Biochemist: What surface of the target does the binder cover?

Structural biologist: A patch made mostly of loops, with some strand and helix, where nonpolar side chains lie among charged ones. The target is a DUF1499 domain-containing protein from Gemmatimonadota, possibly just one domain of it.

Biochemist: The target sequence is: MSLTNPGEALRPCRPTPNCVSTEATNLQHRMAPLPFHGTAERAQADARAALLQEPRMRLVLDRPGYIRAEARSRVFRFVDDVEVVVDSTAKLVRFRSASRVGRDDLGVNRARMERFSQRFRAITEAHGE

The starting design, an 81-residue helical minibinder, is: MSEEEIRKLALAILLLKKQGDLDLAKELMLLLIKRGGDEAEEKFAEIKKIYGDKFDPNDPEFKKNAEEAIKKAKAELKKLQ

Co-folded model of the target and the binder:
């Protein structure tokens, strides 16, 4: 019996300014991971709920410890990929959000994940009472 | 796309970004890419580098051109919906 490790690694960001990741080391791409205090299963449910509060967000894969989703633009339907890892050892939600098209996302991926972070925290606070 | 069209659309994108309308700014960026490809995207990067964080949204010539480009782009986006 072997468990999938929490380092089911989020792919590194390409050098272009259209990606944010909790795993990045440079400031252009870096965002803080989200601590959680309950079970990994609760954290994943809360992350899923937070993701689905975004407009035009569609879950593509949802398995223990990992969610992959697609955020589509309203008019051209271009896809940004969103990935979330629940790291049960470190008690952190880790994530990556990146555009498929273009080189400069105008801050869209960072703004999306800032909203995700705020929503995740709000949801977890509601449960952690 | 002509160089003038690229410049005006690029300024529109930057104005919208400064105003916080990232969704519309992104749609206009996608329009730029769709119509002008890599060349247009390279010119956008050059224009952004020139204007960057020093962008003055109250420059009358800039504001007029950017607002005209926003209006035209919105009309074009509406036709695609």
């Amino acid at each position: 019996m072997s468990l999938t490790n929490p380092g089911e690694a989020l792919r590194p960001c390409r050098p272009t300014p259209n990606c944010v990741s909790t795993e990045a080391t440079n400031l252009q791409h870096r965002m803080a991971p989200l601590p959680f205090h309950g079970t990994a299963e609760r954290a994943q449910a809360d992350a899923r709920a937070a993701l689905l509060q975004e407009p035009r967000m569609r879950l593509v894969l949802d398995r223990p410890g990992y969610i992959r989703a697609e955020a589509r633009s309203r008019v051209f339907r271009f896809v940004d990929d969103v990935e979330v890892v629940v790291d049960s050892t470190a008690k952190l939600v880790r994530f990556r959000s990146a555009s498929r098209v273009g080189r400069d996302d105008l801050g869209v991926n960072r703004a999306r994940m800032e909203r995700f972070s705020q929503r995740f925290r709000a949801i977890t606070e509601a449960h952690g009472e | 796309m002509s160089e003038e069209e690229i410049r005006k659309l690029a300024l529109a994108i930057l104005l919208l970004k400064k105003q916080g309308d990232l969704d519309l700014a992104k749609e206009l960026m996608l329009l730029l890419i769709k119509r002008g490809g890599d060349e247009a995207e390279e010119k956008f990067a050059e224009i952004k580098k020139i204007y960057g964080d020093k962008f003055d949204p109250n420059d009358p010539e800039f504001k007029k051109n950017a607002e005209e480009a926003i209006k035209k782009a919105k009309a074009e986006l509406k036709k695609l919906q």

How are replacements in the binder judged?

Structural biologist: Each mutant is compared with the working design, the best so far. All structures and outcomes here are computed, not measured.

Biochemist: Does I33N favour or disfavour binding?

Structural biologist: It is predicted to disfavour it strongly. Ile33, in the binder's second helix, rests against target Val101, whereas asparagine only grazes target Arg103. Salt bridges form to target Arg56 and Arg74, but binder Ile13 and Lys17 lose hold of target Leu106. A polar amide here may unsettle the nearby nonpolar packing.

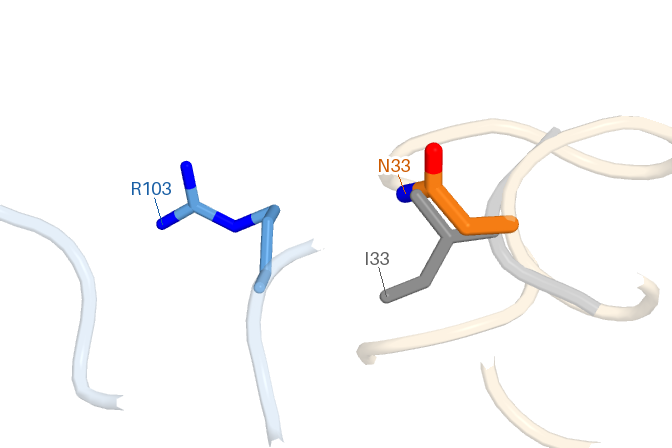
I33N near target Arg103, with the old binder laid onto the new pose, the old side chain gray, the new one orange and target residues blue. Each close-up shows one of several predicted models, with close polar atoms joined by dashes; some don't hold up in repeat predictions, and the text doesn't count them.

Biochemist: Would L31E+I50G be a gain or a loss?

Structural biologist: A large predicted loss, with no dependable placement of the binder. Leu31, in helix 2, lies against target Phe76, a poor neighbour for a charge. Binder Ile50 makes no steady target contact, but glycine could destabilise helix 3. Either might be responsible.

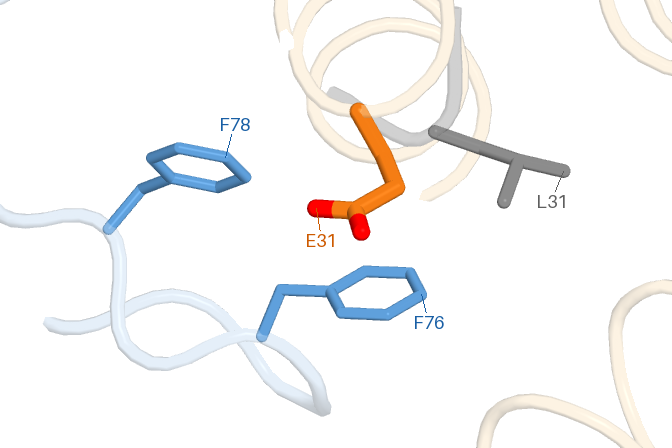
L31E with target Phe76 and Phe78.

Biochemist: Does binding survive M29R+L30I intact?

Structural biologist: No, it is predicted to weaken sharply, and the binder's position becomes uncertain. In helix 2, Met29 touches target Leu106, and Leu30 meets target Phe76 and Phe78. The mutant adds a charge at one nonpolar contact and alters the branching at the other, so their effects are entangled.

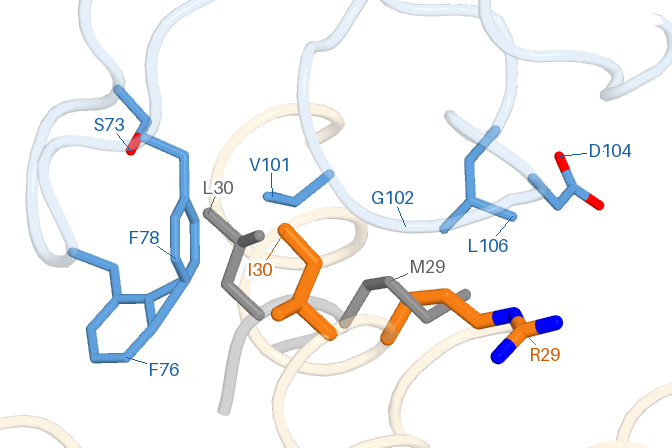
M29R+L30I with target Phe76, Phe78, Val101 and Leu106.

Biochemist: Does L30R+I33Q leave the target bound more firmly than the working design does?

Structural biologist: No, far less firmly in the prediction, which yields no reliable complex. Both binder side chains turn polar where they faced target Phe76, Phe78 and Val101, probably a poor match for that greasy surface. The starting design stays.

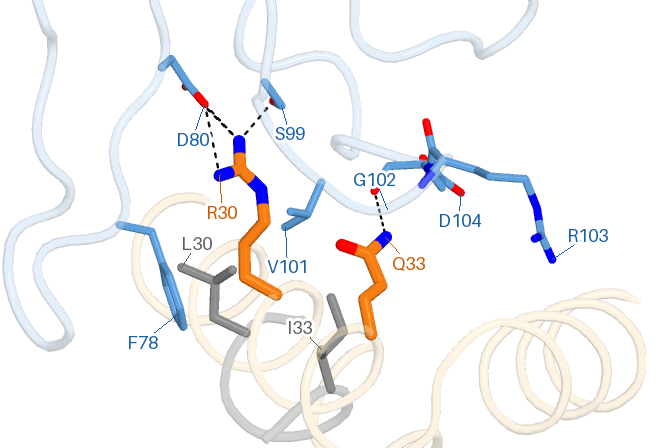
L30R+I33Q with target Phe78, Asp80, Val101 and Arg103.

Biochemist: Is L30Y+L80Y favourable or unfavourable for binding?

Structural biologist: Favourable, as modelled. Binder Tyr30 keeps leucine's contacts with target Phe76 and Phe78 and reaches Ser73 and Val101, while binder Ile33 leaves Val101. Tyr80, in the binder's fourth helix, keeps target Phe76 but gives up Val75. Binder Leu22 and Lys26 pick up target Val108 and Asp105, respectively. Aromatic rings plausibly suit the phenylalanines, though neither replacement can claim the credit alone. Both enter the working design.

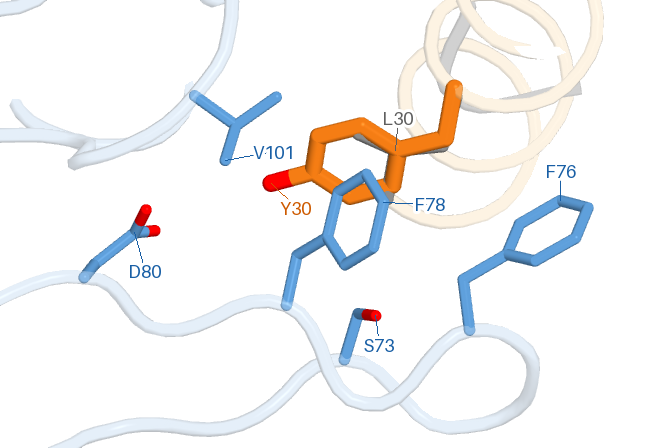
L30Y with target Ser73, Phe76, Phe78 and Val101.

Biochemist: Is Y80K a gain or a loss?

Structural biologist: A predicted loss. The lysine touches target Val75 as well as Phe76, but binder Tyr30 slips off target Val101, which returns to binder Ile33, and binder Leu22 leaves target Val108. A flexible, charged chain probably covers Phe76 less well than a ring.

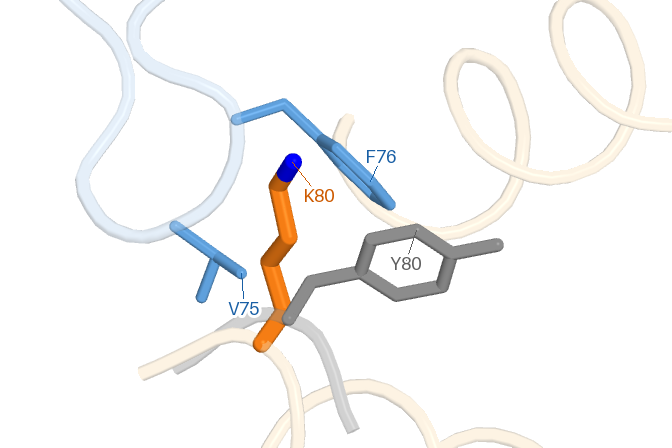
Y80K with target Val75 and Phe76.

Biochemist: Does binding come through K17W+L77I intact?

Structural biologist: No, it is expected to weaken. Trp17, in the binder's first helix, touches target Leu106 as lysine did, and Ile77, in its fourth, adds target Val75 to Phe76. However, binder Tyr30 again cedes target Val101 to Ile33, and a salt bridge from binder Asp38 to target Arg103 disappears. Which replacement causes the shift is unclear.

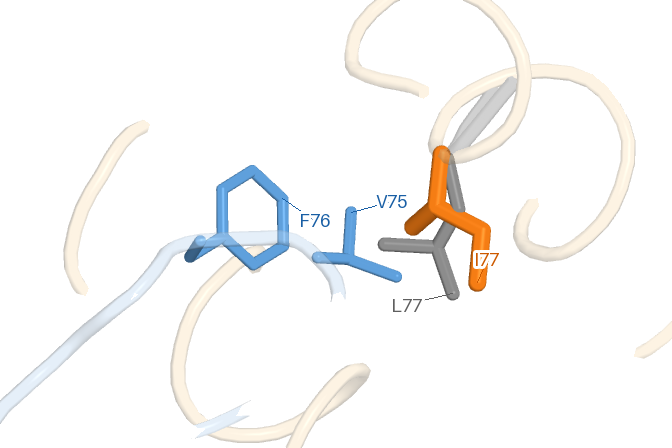
L77I with target Val75 and Phe76.

Biochemist: Is the target held more firmly with Y30F+F44V?

Structural biologist: No, much less firmly, by prediction. Binder Phe30 retains target Phe76, Phe78 and Val101 but misses Ser73. In helix 3, valine lacks the steady contact Phe44 made with target Leu106, and the Asp38 salt bridge goes too. The smaller residue at 44 could matter as much as the missing hydroxyl at 30.

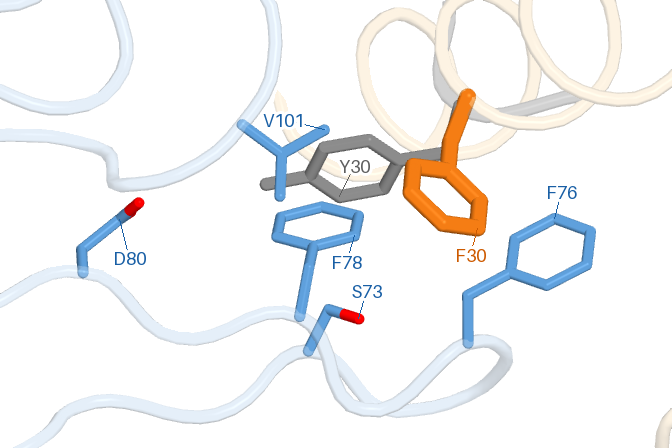
Y30F with target Ser73, Phe76, Phe78 and Val101.

Biochemist: Would Y30W favour binding or disfavour it?

Structural biologist: It heavily disfavours binding in the model. Tryptophan meets target Arg77 and Phe78, abandoning Ser73, Phe76 and Val101. Binder Glu27 also loses its hydrogen bonds to the target backbone at Arg74 and Phe76. The double ring seems too bulky to sit where tyrosine does.

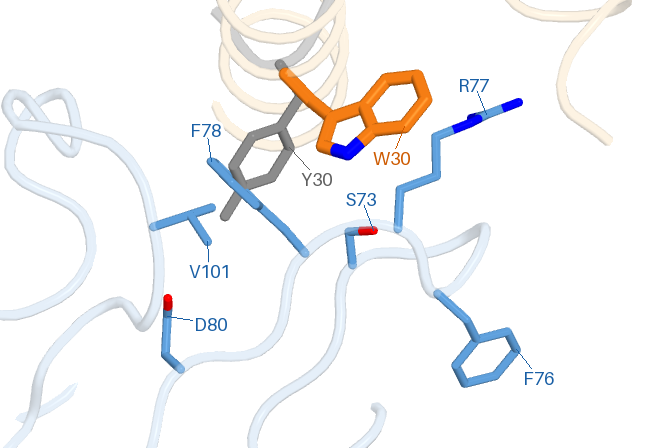
Y30W with target Phe76, Arg77, Phe78 and Val101.

Biochemist: And Y30R, gain or loss?

Structural biologist: A large computed loss, with no trustworthy docking. Arginine is long enough, but it would bring a charge among target Phe76, Phe78 and Val101, which probably cannot compensate for the water it must shed.

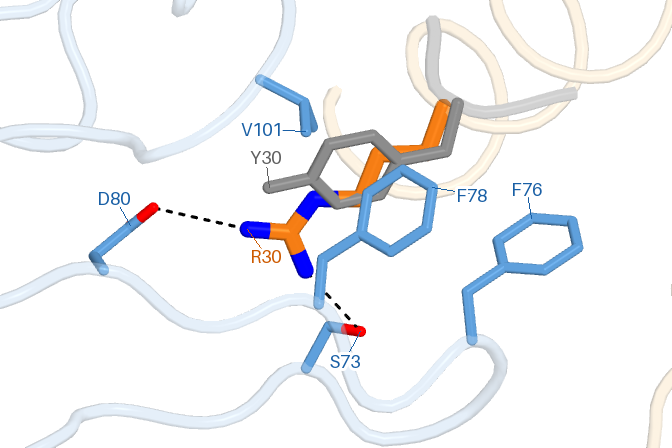
Y30R with target Phe76, Phe78 and Val101.

Biochemist: Does binding survive M29R by itself?

Structural biologist: No, predicted binding falls steeply, and the binder has no settled position. Methionine offers target Leu106 a pliable nonpolar surface, which a charged group presumably spoils. This replacement could therefore account for the M29R+L30I result, leaving the effect of L30I unknown.

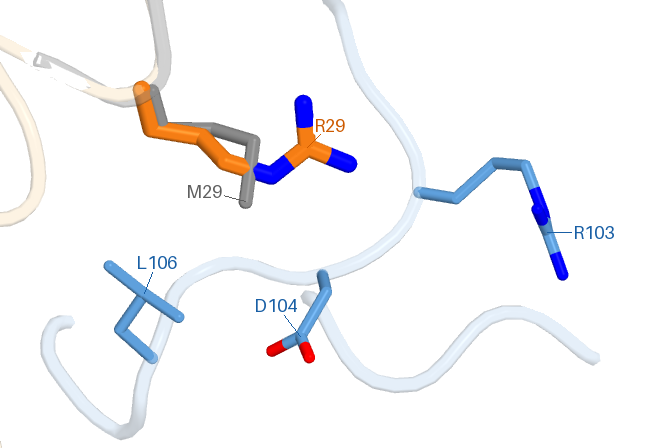
M29R with target Arg103, Asp104 and Leu106.

Biochemist: Does E27Q give a firmer hold on the target?

Structural biologist: No, a far looser one is predicted. Glu27, in helix 2, hydrogen-bonds to target Ser73 and the backbone of Arg74, Val75 and Phe76, whereas glutamine merely brushes that loop. The salt bridge from binder Lys26 to target Asp80 also goes. A carboxylate can accept hydrogen bonds on both oxygens, so an amide of similar size is probably a poor substitute here.

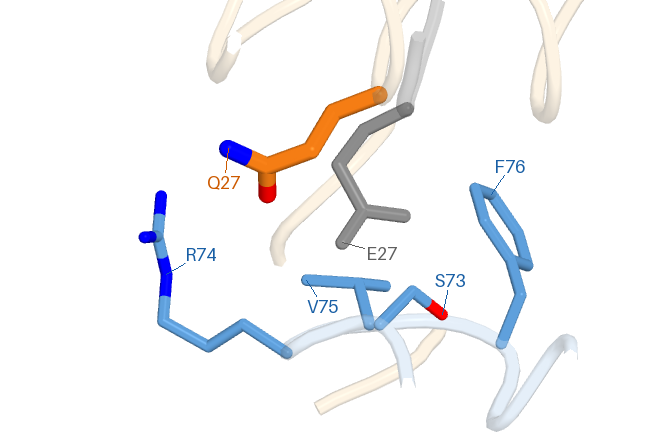
E27Q with target Ser73, Arg74, Val75 and Phe76.

Biochemist: Is M29F favourable or unfavourable?

Structural biologist: Strongly unfavourable, the prediction says. The phenylalanine keeps methionine's contact with target Leu106 and adds Asp104, so the contacts don't explain it. Perhaps a rigid ring fits badly where a flexible chain can adapt.

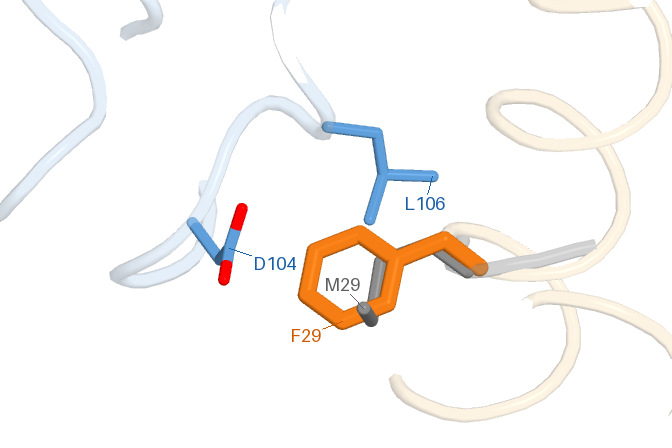
M29F with target Asp104 and Leu106.

Biochemist: Would Y30K+F44L be a gain or a loss?

Structural biologist: A large modelled loss, without a credible bound arrangement. Lysine puts a charge where binder Tyr30 met the target's phenylalanines, echoing Y30R. Leucine also removes the binder's ring beside target Leu106, but its share cannot be separated.

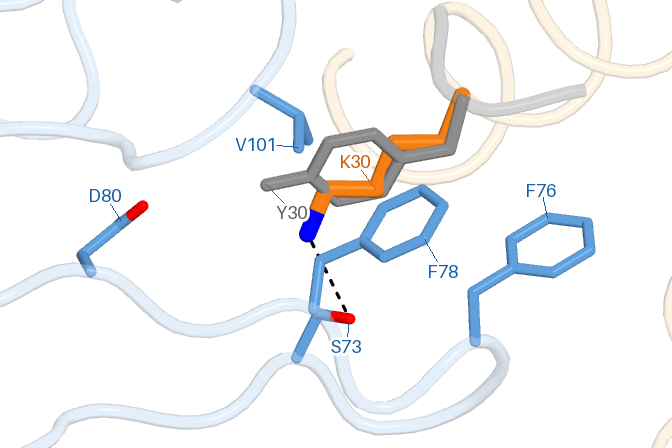
Y30K with target Phe76, Phe78 and Val101.

Biochemist: Is binding left intact by E27D+M29L?

Structural biologist: No, it is predicted to weaken greatly. Binder Asp27 still touches target Val75 but makes none of glutamate's hydrogen bonds. Binder Leu29 keeps target Leu106, while the Asp38 salt bridge is lost. I suspect aspartate has the charge without the reach, although the leucine may contribute.

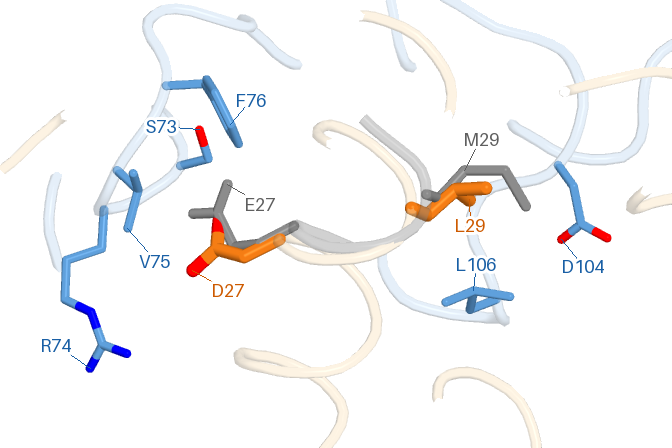
E27D+M29L with target Ser73, Arg74, Val75, Phe76 and Leu106.

Biochemist: Is the target bound more firmly with D38E+Y80F?

Structural biologist: No, about as firmly, as computed. Glu38, in helix 3, gives up aspartate's salt bridge to target Arg103, while binder Phe80 lies against target Phe76 as tyrosine did. Unless the effects cancel, both that bridge and the hydroxyl look dispensable. The working design still carries only L30Y+L80Y.

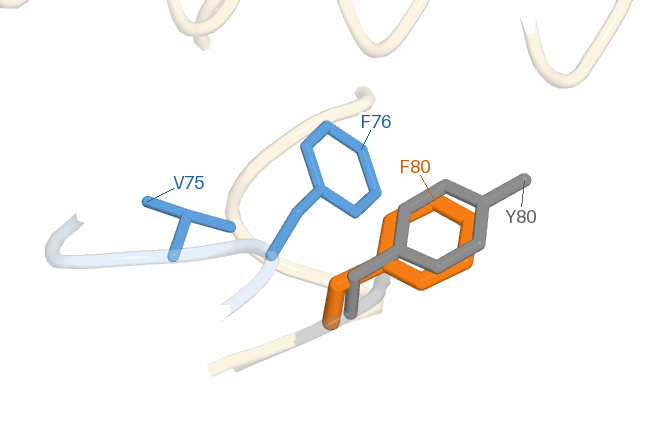
Y80F with target Val75 and Phe76.

Biochemist: Does D23E favour or disfavour binding?

Structural biologist: It is predicted to favour it. Asp23, in helix 2, scarcely reaches target Arg56, whereas glutamate forms a salt bridge with it. The extra methylene probably brings the charges into range. Although binder Tyr30 loses its contact with target Ser73, this mutant becomes the working design.

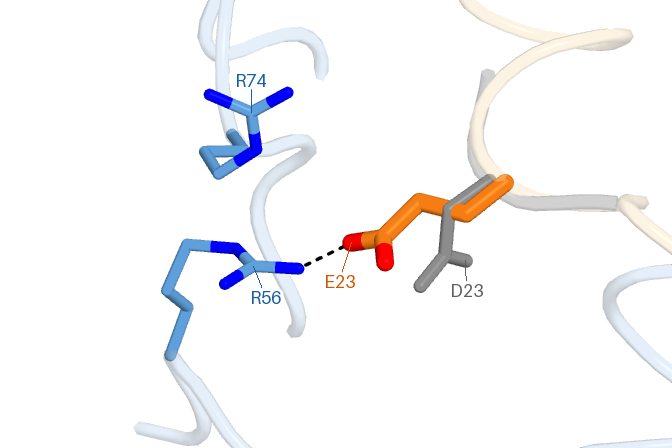
D23E with target Arg56 and Arg74.

Biochemist: Is L22Y+L31V a gain or a loss?

Structural biologist: A large predicted loss. In helix 2, Leu22 only skims target Leu106, Gly107, Val108 and Ala111, and tyrosine gains no real purchase there. Binder Val31 lacks leucine's steady contact with target Phe76, and binder Glu27 loses hydrogen bonds to target Ser73 and Phe76. Valine may be too short, or tyrosine may displace the helix.

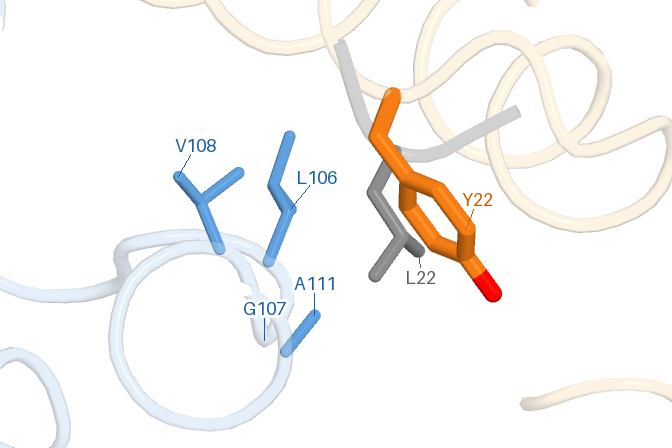
L22Y with target Leu106, Gly107, Val108 and Ala111.

Biochemist: Does binding survive K17R intact?

Structural biologist: Yes, predicted binding is essentially unchanged. Arginine lies against target Leu106 as lysine did, presumably through the hydrocarbon stretch they share. The working design keeps Lys17.

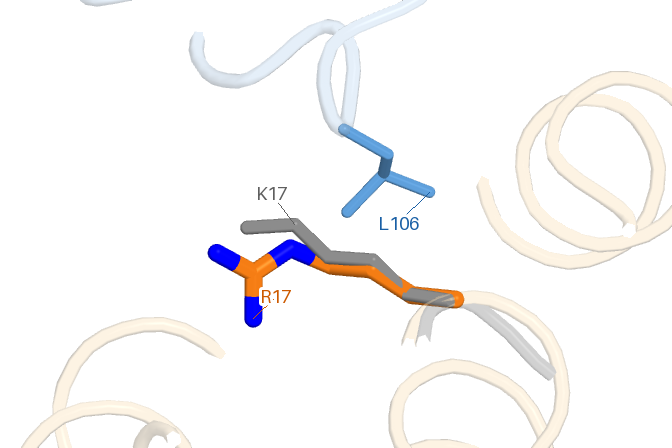
K17R with target Leu106.

Biochemist: Which design comes out best overall?

Structural biologist: The one carrying D23E+L30Y+L80Y, with a confidently modelled interface and far better predicted binding than the start. Its sequence is: MSEEEIRKLALAILLLKKQGDLELAKELMYLLIKRGGDEAEEKFAEIKKIYGDKFDPNDPEFKKNAEEAIKKAKAELKKYQ

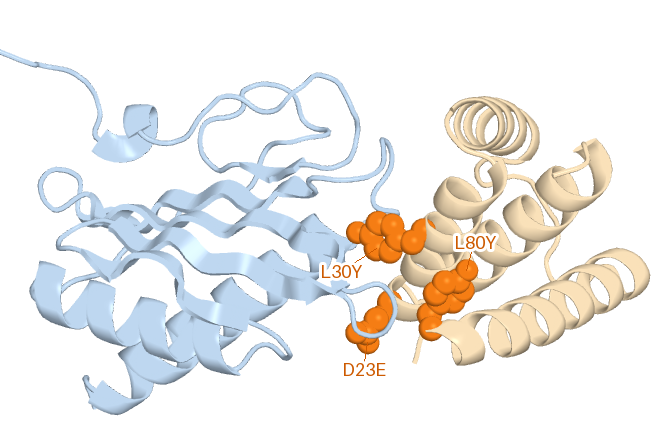
The whole final complex, with the target pale blue, the binder pale orange and side chains that differ from the start as orange spheres.

Biochemist: So what does this target want from a binder?

Structural biologist: The predictions favour nonpolar cover for two areas. Target Phe76, Phe78 and Val101 take binder Tyr30, with Leu31, Leu77 and an aromatic ring at 80 also against Phe76. Target Leu106 takes binder Met29 and Phe44, along with Ile13 and either lysine or arginine at 17.

Around these, they favour well-placed charges. Binder Glu27 grips the target backbone from Arg74 to Phe76, and binder Glu23 reaches target Arg56. Binder Lys26, Glu41 and Lys48 pair with target Asp80, Arg103 and Asp104, respectively, though no mutant probes those three.

They argue against arginine at binder positions 29 and 30, lysine at 80, asparagine at 33 and glutamine at 27, and against the added bulk of Phe29 or Trp30. Shortening binder residues 27, 31 or 44 also looks risky, though that evidence comes only from paired replacements.